The target is a GINS subunit domain-containing protein from a Desulfurococcaceae archaeon.

Target sequence: MFGEQMIKSLMDLATYYHELSPVKVAVFRDLGKLSIGESTELLSKGVEATIPFWLAELLSKDGSVEIKENTLETRDVAMALISEKGSGERDFTKLKPSFYPEARRLLSKVREASLKEPEAAVSLIKLESNLDDLIQYRLRKLTKIAVLSREEEADEYIDKVLIEEAVFLKTLKALISEWRWAVSGRK

Starting minibinder: MSPLPALSQAAFLRLLRREALRLVEGSENPEALSPYAEIFMTVASKYVRKYDEKQKKKKKKKKKKN

Structure prediction before any mutation:
């Protein structure tokens, strides 16, 4: 198992977290009472509402609502990389909370387009390269923090990074502590 | 416009904890996975609290401007 299943399970939890996360929508049709978790909410035409993302996406498919947040685009990834390269080892570019799930959806969209249109292949290569580099820059910073910081100091970084990265940081610190115990009998 | 409710902090975390338990129980090695699911829940709790604090600050700013 070596941690492959553990990482997948943590990413599945992160996906579920994002599906439950609130998003603002504009409501275009009277939808009546809808069940949201353990509550029932009334969604009327012409209001703005804050609802879980899974529900917003479902209702957006037929035009019943419109998600008011901007969708991640290839330019946003490129700009994030430039900012990340220009920041210090303990500074992280502020990314929208849903960055990673949106980046995966953006990759799928561009990959599908590249199968149909040769010009989209250039866009795919650029997006893949920029995203890989961005992830690598942030990973390098996270691993240094994991090795060098105390637990209390690492908690100060939690709210500066994305939930997936905070979970990774804490997981890596736990593994490092177990490793230190195993090799020396000290943590 | 009236605000409509998102999930409360408690409801959000309750649903997330239920999913975490489901994933652990369905895994090949629940005992090995459980500590990492708890790390996730601890981190998620902090993110949910921070979101709620930001929303309270936004409401206070709107009242002061008005």
């Amino acid at each position: 198992m070596f941690g492959e299943q553990m990482i997948k399970s943590l990413m599945d939890l992160a996906t579920y977290y994002h599906e439950l996360s609130p998003v603002k929508v504009a409501v275009f049709r009277d939808l009546g009472k809808l069940s949201i978790g353990e509550s029932t909410e009334l969604l009327s035409k012409g209001v703005e509402a804050t609802i879980p993302f899974w529900l917003a996406e479902l209702l957006s498919k037929d035009g019943s609502v419109e998600i008011k947040e901007n969708t991640l685009e290839t330019r946003d990834v490129a700009m994030a990389l430039i900012s990340e390269k220009g920041s210090g080892e303990r500074d992280f570019t502020k990314l929208k909370p849903s960055f990673y799930p949106e980046a995966r959806r953006l990759l799928s969209k561009v990959r599908e387009a590249s199968l149909k249109e040769p010009e989209a292949a250039v866009s795919l290569i650029k997006l893949e390269s920029n995203l890989d580099d961005l992830i690598q820059y942030r990973l390098r910073k996270l691993t240094k923090i994991a090795v060098l910081s105390r637990e209390e100091e690492a908690d100060e970084y939690i709210d500066k990074v994305l939930i997936e990265e905070a979970v990774f940081l804490k997981t890596l610190k736990a593994l490092i502590s177990e490793w230190r115990w195993a090799v020396s009998g000290r943590k | 416009m009236s605000p409509l409710p998102a999930l409360s902090q408690a409801a959000f975390l309750r649903l997330l904890r239920r999913e975490a338990l489901r994933l652990v129980e369905g895994s090949e090695n629940p005992e090995a996975l459980s500590p990492y699911a708890e790390i996730f829940m601890t981190v998620a709790s902090k993110y949910v609290r921070k979101y709620d604090e930001k929303q309270k600050k936004k409401k206070k700013k709107k009242k002061k401007k008005n």

Every structure and effect on binding described here is a computer prediction, not a laboratory measurement.

We begin with F12V, R14Q and L15D, in the binder's first helix. F12 lies against target Y17 and L20, R14 forms a salt bridge with target E38, and L15 meets target L20. Predicted affinity is about the same, so the starting sequence remains the working design. The salt bridge is gone, and V12 and D15 only graze the target, which suggests that these side chains are not essential.

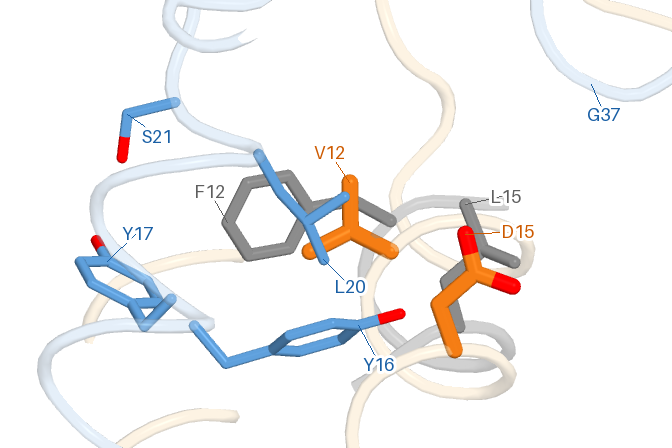
F12V and L15D near target Y16, Y17 and L20, with old side chains in gray, new ones in orange and target residues in blue. Only one of the repeated predictions is pictured each time, with dashes for its possible hydrogen bonds; some don't hold up in repeat predictions, and the text doesn't count them.

The next mutant combines E19K, A37R and I39L. Binder E19 rests on target L13 and Y16, A37 grazes target L10, and I39 touches target K170. This mutant is predicted to bind far more weakly. It has no reliable placement on the target, so we cannot read its contacts. Perhaps a long, charged arginine fits poorly beside the target's nonpolar L10.

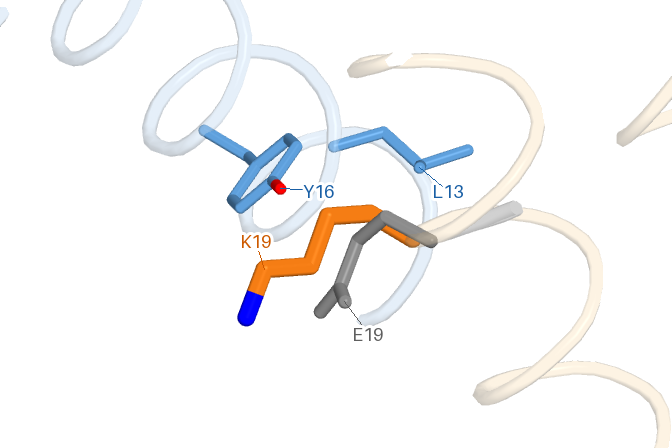
E19K, overlaid on the earlier pose, beside target L13 and Y16.

Now take E19K with M1Q and K50F. Binder M1 touches target E48, E19 meets target L13 and Y16, and K50 pairs with target D159 while sitting near target K94. The modelled interaction hardly changes, and the working design stays. Q1 makes no lasting contact, K19 keeps the same neighbours, and F50 leans on target D159. E19K now looks an unlikely cause of the previous loss.

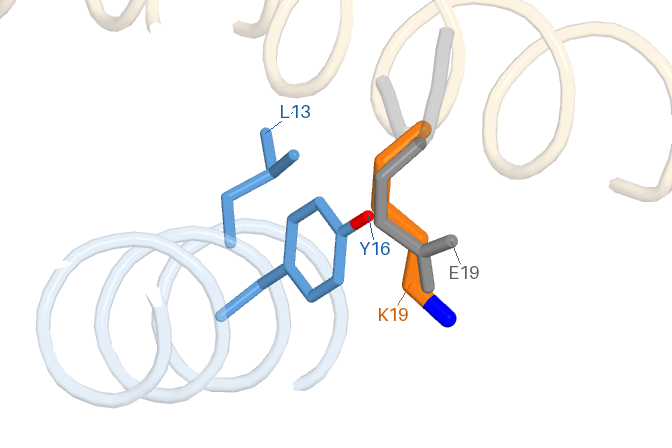
E19K with target L13 and Y16.

Consider A20M, L23F and E28Q. Binder A20 and L23 both sit against target L13, while E28, in a loop, brushes target Q5. Predicted affinity is much lower. No dependable binding arrangement emerges, possibly because two larger side chains crowd the same target leucine.

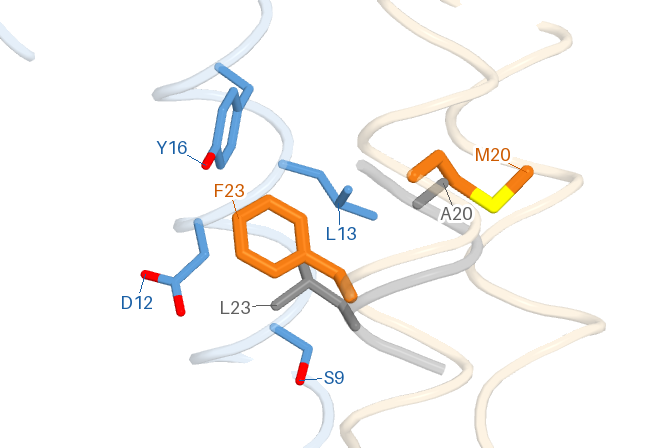
L23F and A20M near target S9, D12, L13 and Y16.

S2V and D52Y change distant parts of the binder sequence. S2 lightly touches target E48, and D52 has no regular partner. The modelled interaction gets much stronger, and this becomes the working design. V2 only brushes target K24, and Y52 target P22, but the binder's opening loop gains contacts: P5 with target P22 and T50, and A6 with target I36. A better-seated loop may explain the gain, though we cannot credit either change alone.

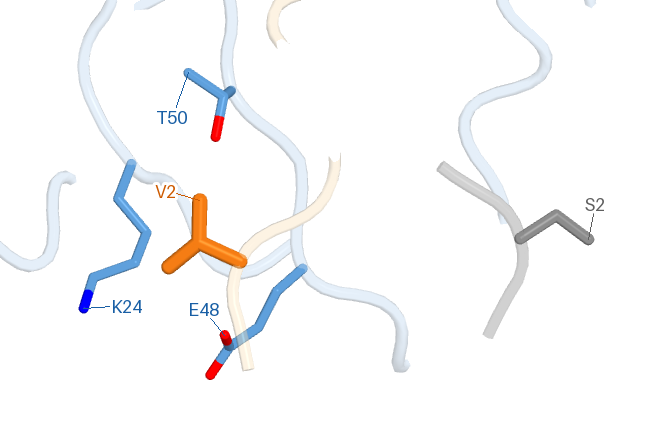
S2V near target K24, E48 and T50, with the old binder overlaid on the new pose.

On that background come A11E and E19R. Binder A11 grazes target E38, and E19 lies on target L13 and Y16. Predicted affinity holds about level, and neither change is kept. R19 retains those contacts and adds a salt bridge to target D12, while E11 meets target G37 and the like-charged E38. Attraction and repulsion may cancel, or both may matter little.

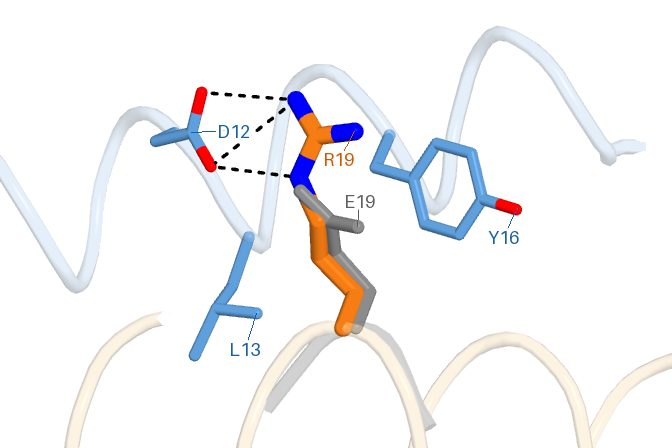
E19R beside target D12, L13 and Y16.

The next changes are R14E, E19F and F40V. Binder R14 pairs with target E38, E19 touches target L13 and Y16, and F40, on the second helix, nestles among target L13, A14, I163 and V167. We get a mutant expected to be a much weaker binder. E14 loses the salt bridge, F19 adds contact with target D12, and V40 no longer reaches target A14 or I163. Binder P5 and L7 also lose contacts. Since positions 14 and 19 tolerate other changes, an underfilled hydrophobic patch at 40 is the leading suspect.

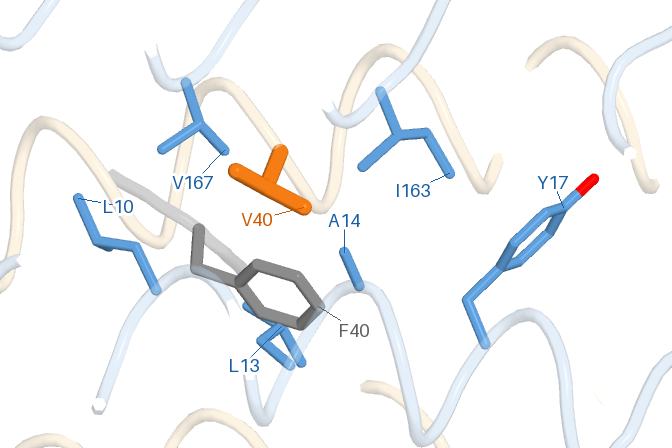
F40V among target L13, A14, I163 and V167.

What about L15H and L16N? Binder L15 touches target L20, and L16 lies against target Y16, Y17 and L20. The modelled interaction gets far weaker. H15 shifts to target Y16, N16 only skims its neighbours, and the opening loop loses contacts. Because position 15 accepts aspartate in the first mutant, the likelier cost is a polar asparagine replacing L16 on this greasy surface.

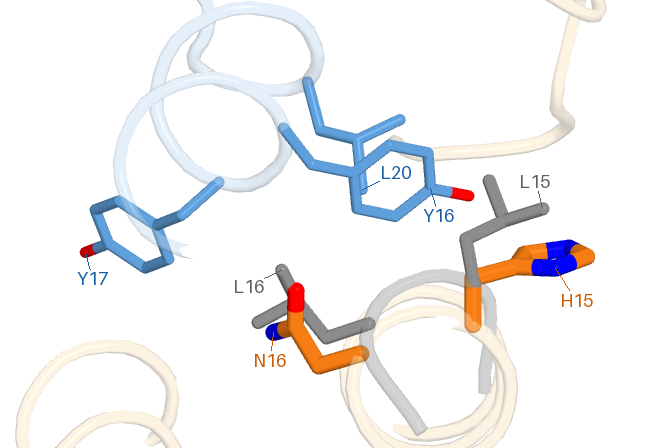
L16N and L15H facing target Y16, Y17 and L20.

Another mutant carries A11R, L15W and L33F. Binder A11 brushes target E38, L15 meets target L20, and L33 rests against target M6 and S9. It is predicted to bind much more weakly. Its position on the target is uncertain. Either aromatic ring could be too bulky, but we cannot separate the changes.

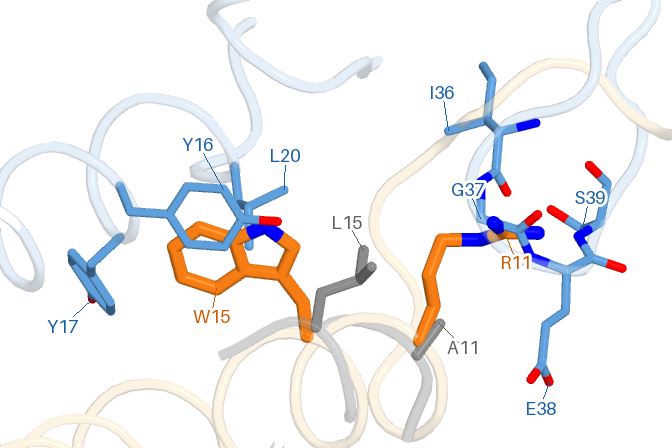
L15W and A11R, overlaid on the earlier pose, near target Y16, L20 and E38.

Now consider F12A, I39L and Y47W. Binder F12 contacts target Y17, L20 and S21, and I39 contacts target K170. Binder Y47 sits among target Y17, I158, L162, I163 and A166, hydrogen-bonding to the target backbone at I158, V161 and L162. Predicted affinity falls steeply. There is no trustworthy complex to inspect, though tryptophan may be unable to reproduce those hydrogen bonds. I39L, shared with an earlier large loss, is also suspect.

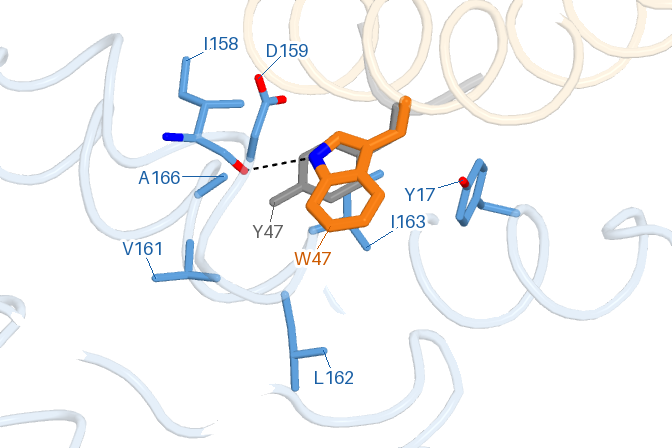
Y47W near target Y17, I158, V161 and L162.

I39E, K46F and Y52E all lie on the binder's second helix. I39 touches target K170, K46 pairs with target D155 and leans on target I158, and Y52 grazes target P22. The result is expected to be a far weaker binder. E39 gains a salt bridge to target K170, but F46 keeps only target I158, and E52 has no steady partner. Binder P5 leaves target P22 and T50, and binder A6 loses a hydrogen bond to target S39. Losing the charge at 46 and loosening the loop could both contribute.

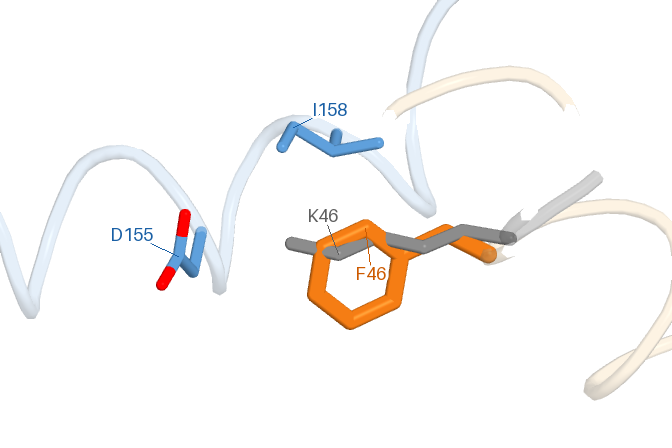
K46F beside target D155 and I158.

We turn to A37V, K46R and Y52D. Binder A37 skims target L10, K46 meets target D155 and I158, and Y52 brushes target P22. The modelled interaction gets weaker. V37 lightly touches target L10 and L13, and R46 moves the salt bridge to target D159. The same loop contacts disappear as in the previous mutant, hinting that Y52 helps seat the loop.

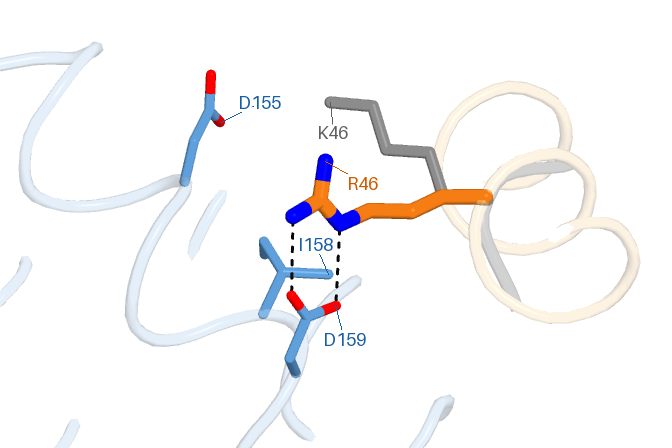
K46R with target D155, I158 and D159.

I39W and F40V change adjacent binder residues. I39 lies along target K170, and F40 contacts target L13, A14, I163 and V167. Here predicted affinity is far lower. The binder cannot be placed with confidence. F40V again accompanies a large loss, although the bulky tryptophan may share the blame.

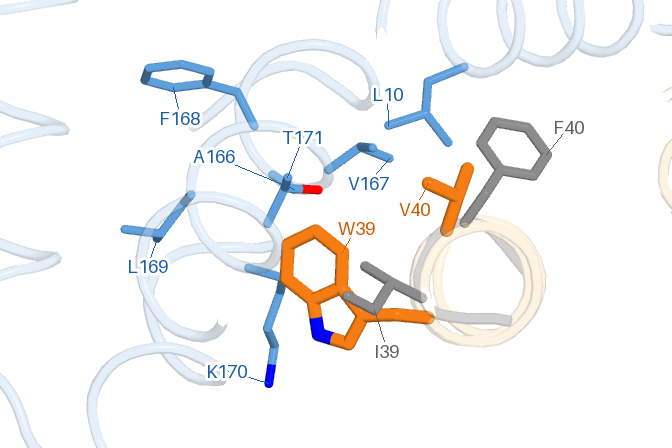
F40V and I39W, overlaid on the earlier pose, near target L10, V167 and K170.

Then come R14H, F40L and Y51R. Binder R14 pairs with target E38, F40 fills the patch around target L13 and V167, and Y51 rests on target P22. This mutant is predicted to bind far more weakly. No convincing complex forms. Even leucine may be a poor substitute for the ring at 40, though losing Y51 could matter too.

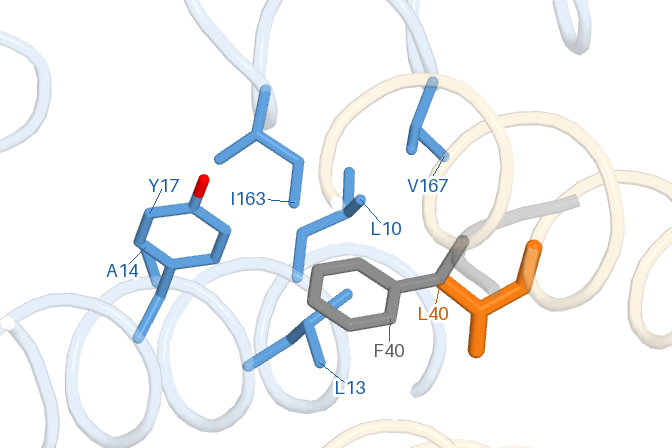
F40L among target L13, A14, I163 and V167.

Take P3T, K46R and Y47K. Binder P3 touches target E48 and A49, and its backbone hydrogen-bonds to target T50. K46 pairs with target D155, and Y47 bonds to the target backbone at I158, V161 and L162. Predicted affinity is higher, making this the working design. T3 hydrogen-bonds to target T50, R46 forms salt bridges with target E156 and D159, and K47 keeps the bonds to target I158 and V161. Arginine can span neighbouring acids, and lysine can donate hydrogen bonds to backbone carbonyls. Both plausibly suit this site, but the gain belongs to the three changes together.

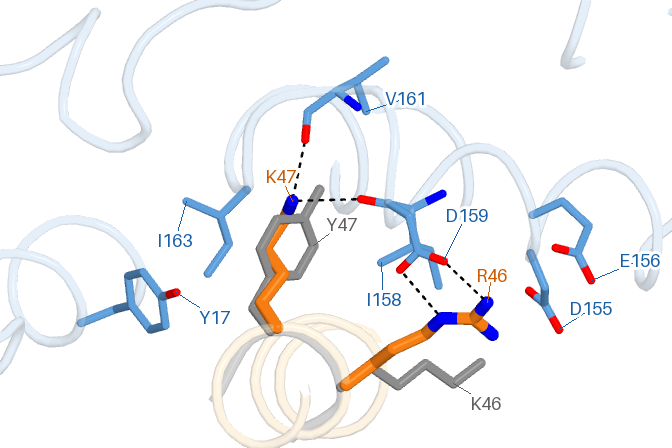
Y47K and K46R near target E156, I158, D159 and V161.

The next mutant has P5E and A20Y. Binder P5 sits against target P22 and T50, and A20 against target L13. It is expected to be a weaker binder and is set aside. E5 keeps only target T50, and Y20 merely grazes target L13. Binder L4 gains backbone hydrogen bonds to target E48 and T50, but T3 loses its bond to target T50, and R46 its bridge to target E156. A rearranged loop or excess bulk at 20 could be responsible.

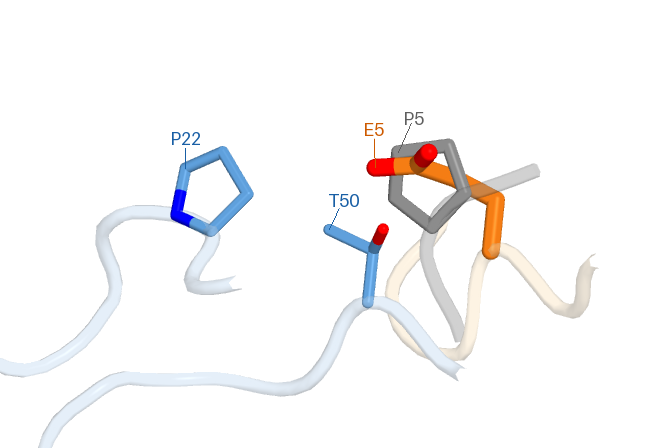
P5E beside target P22 and T50.

The best design overall carries S2V, P3T, K46R, Y47K and D52Y. Its complex is modelled with confidence, and it is predicted to bind much more tightly than the starting design.

Final sequence: MVTLPALSQAAFLRLLRREALRLVEGSENPEALSPYAEIFMTVASRKVRKYYEKQKKKKKKKKKKN

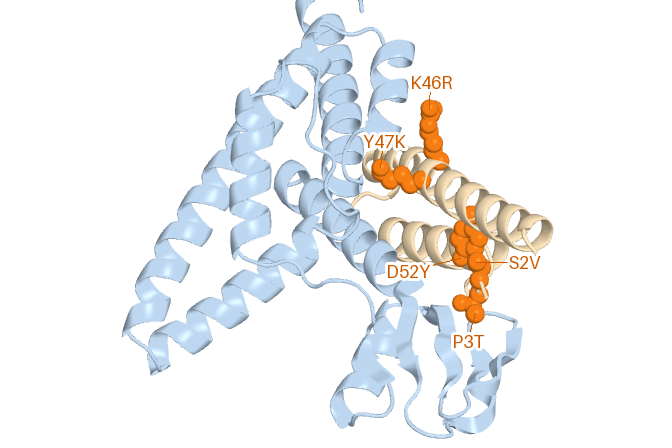
The final complex, with the target in pale blue, the binder in pale orange and side chains that differ from the start as orange spheres.

So what does this target want? The predictions favor a hydrophobic face spanning both binder helices, with leucine at 16 against target Y16, Y17 and L20, and phenylalanine at 40 among target L13, A14, I163 and V167. Binder A20, L23, L33, Y36, I39 and V43 complete that face. They also favor a positive side chain at 46 for target E156 and D159, and a hydrogen-bond donor such as lysine at 47 for the nearby target backbone. The opening loop appears to do best seated against target P22, I36 and T50, with proline at 5 and the pairing of V2 with Y52.

Binder positions 12, 14, 15 and 19 seem more forgiving, and an extra salt bridge does not guarantee higher predicted affinity. Every mutant combines changes, so the cautions are inferences, but the predictions argue against shrinking F40, making L16 polar, adding bulk at 20, 23, 33 or 37, and putting an acid at 52.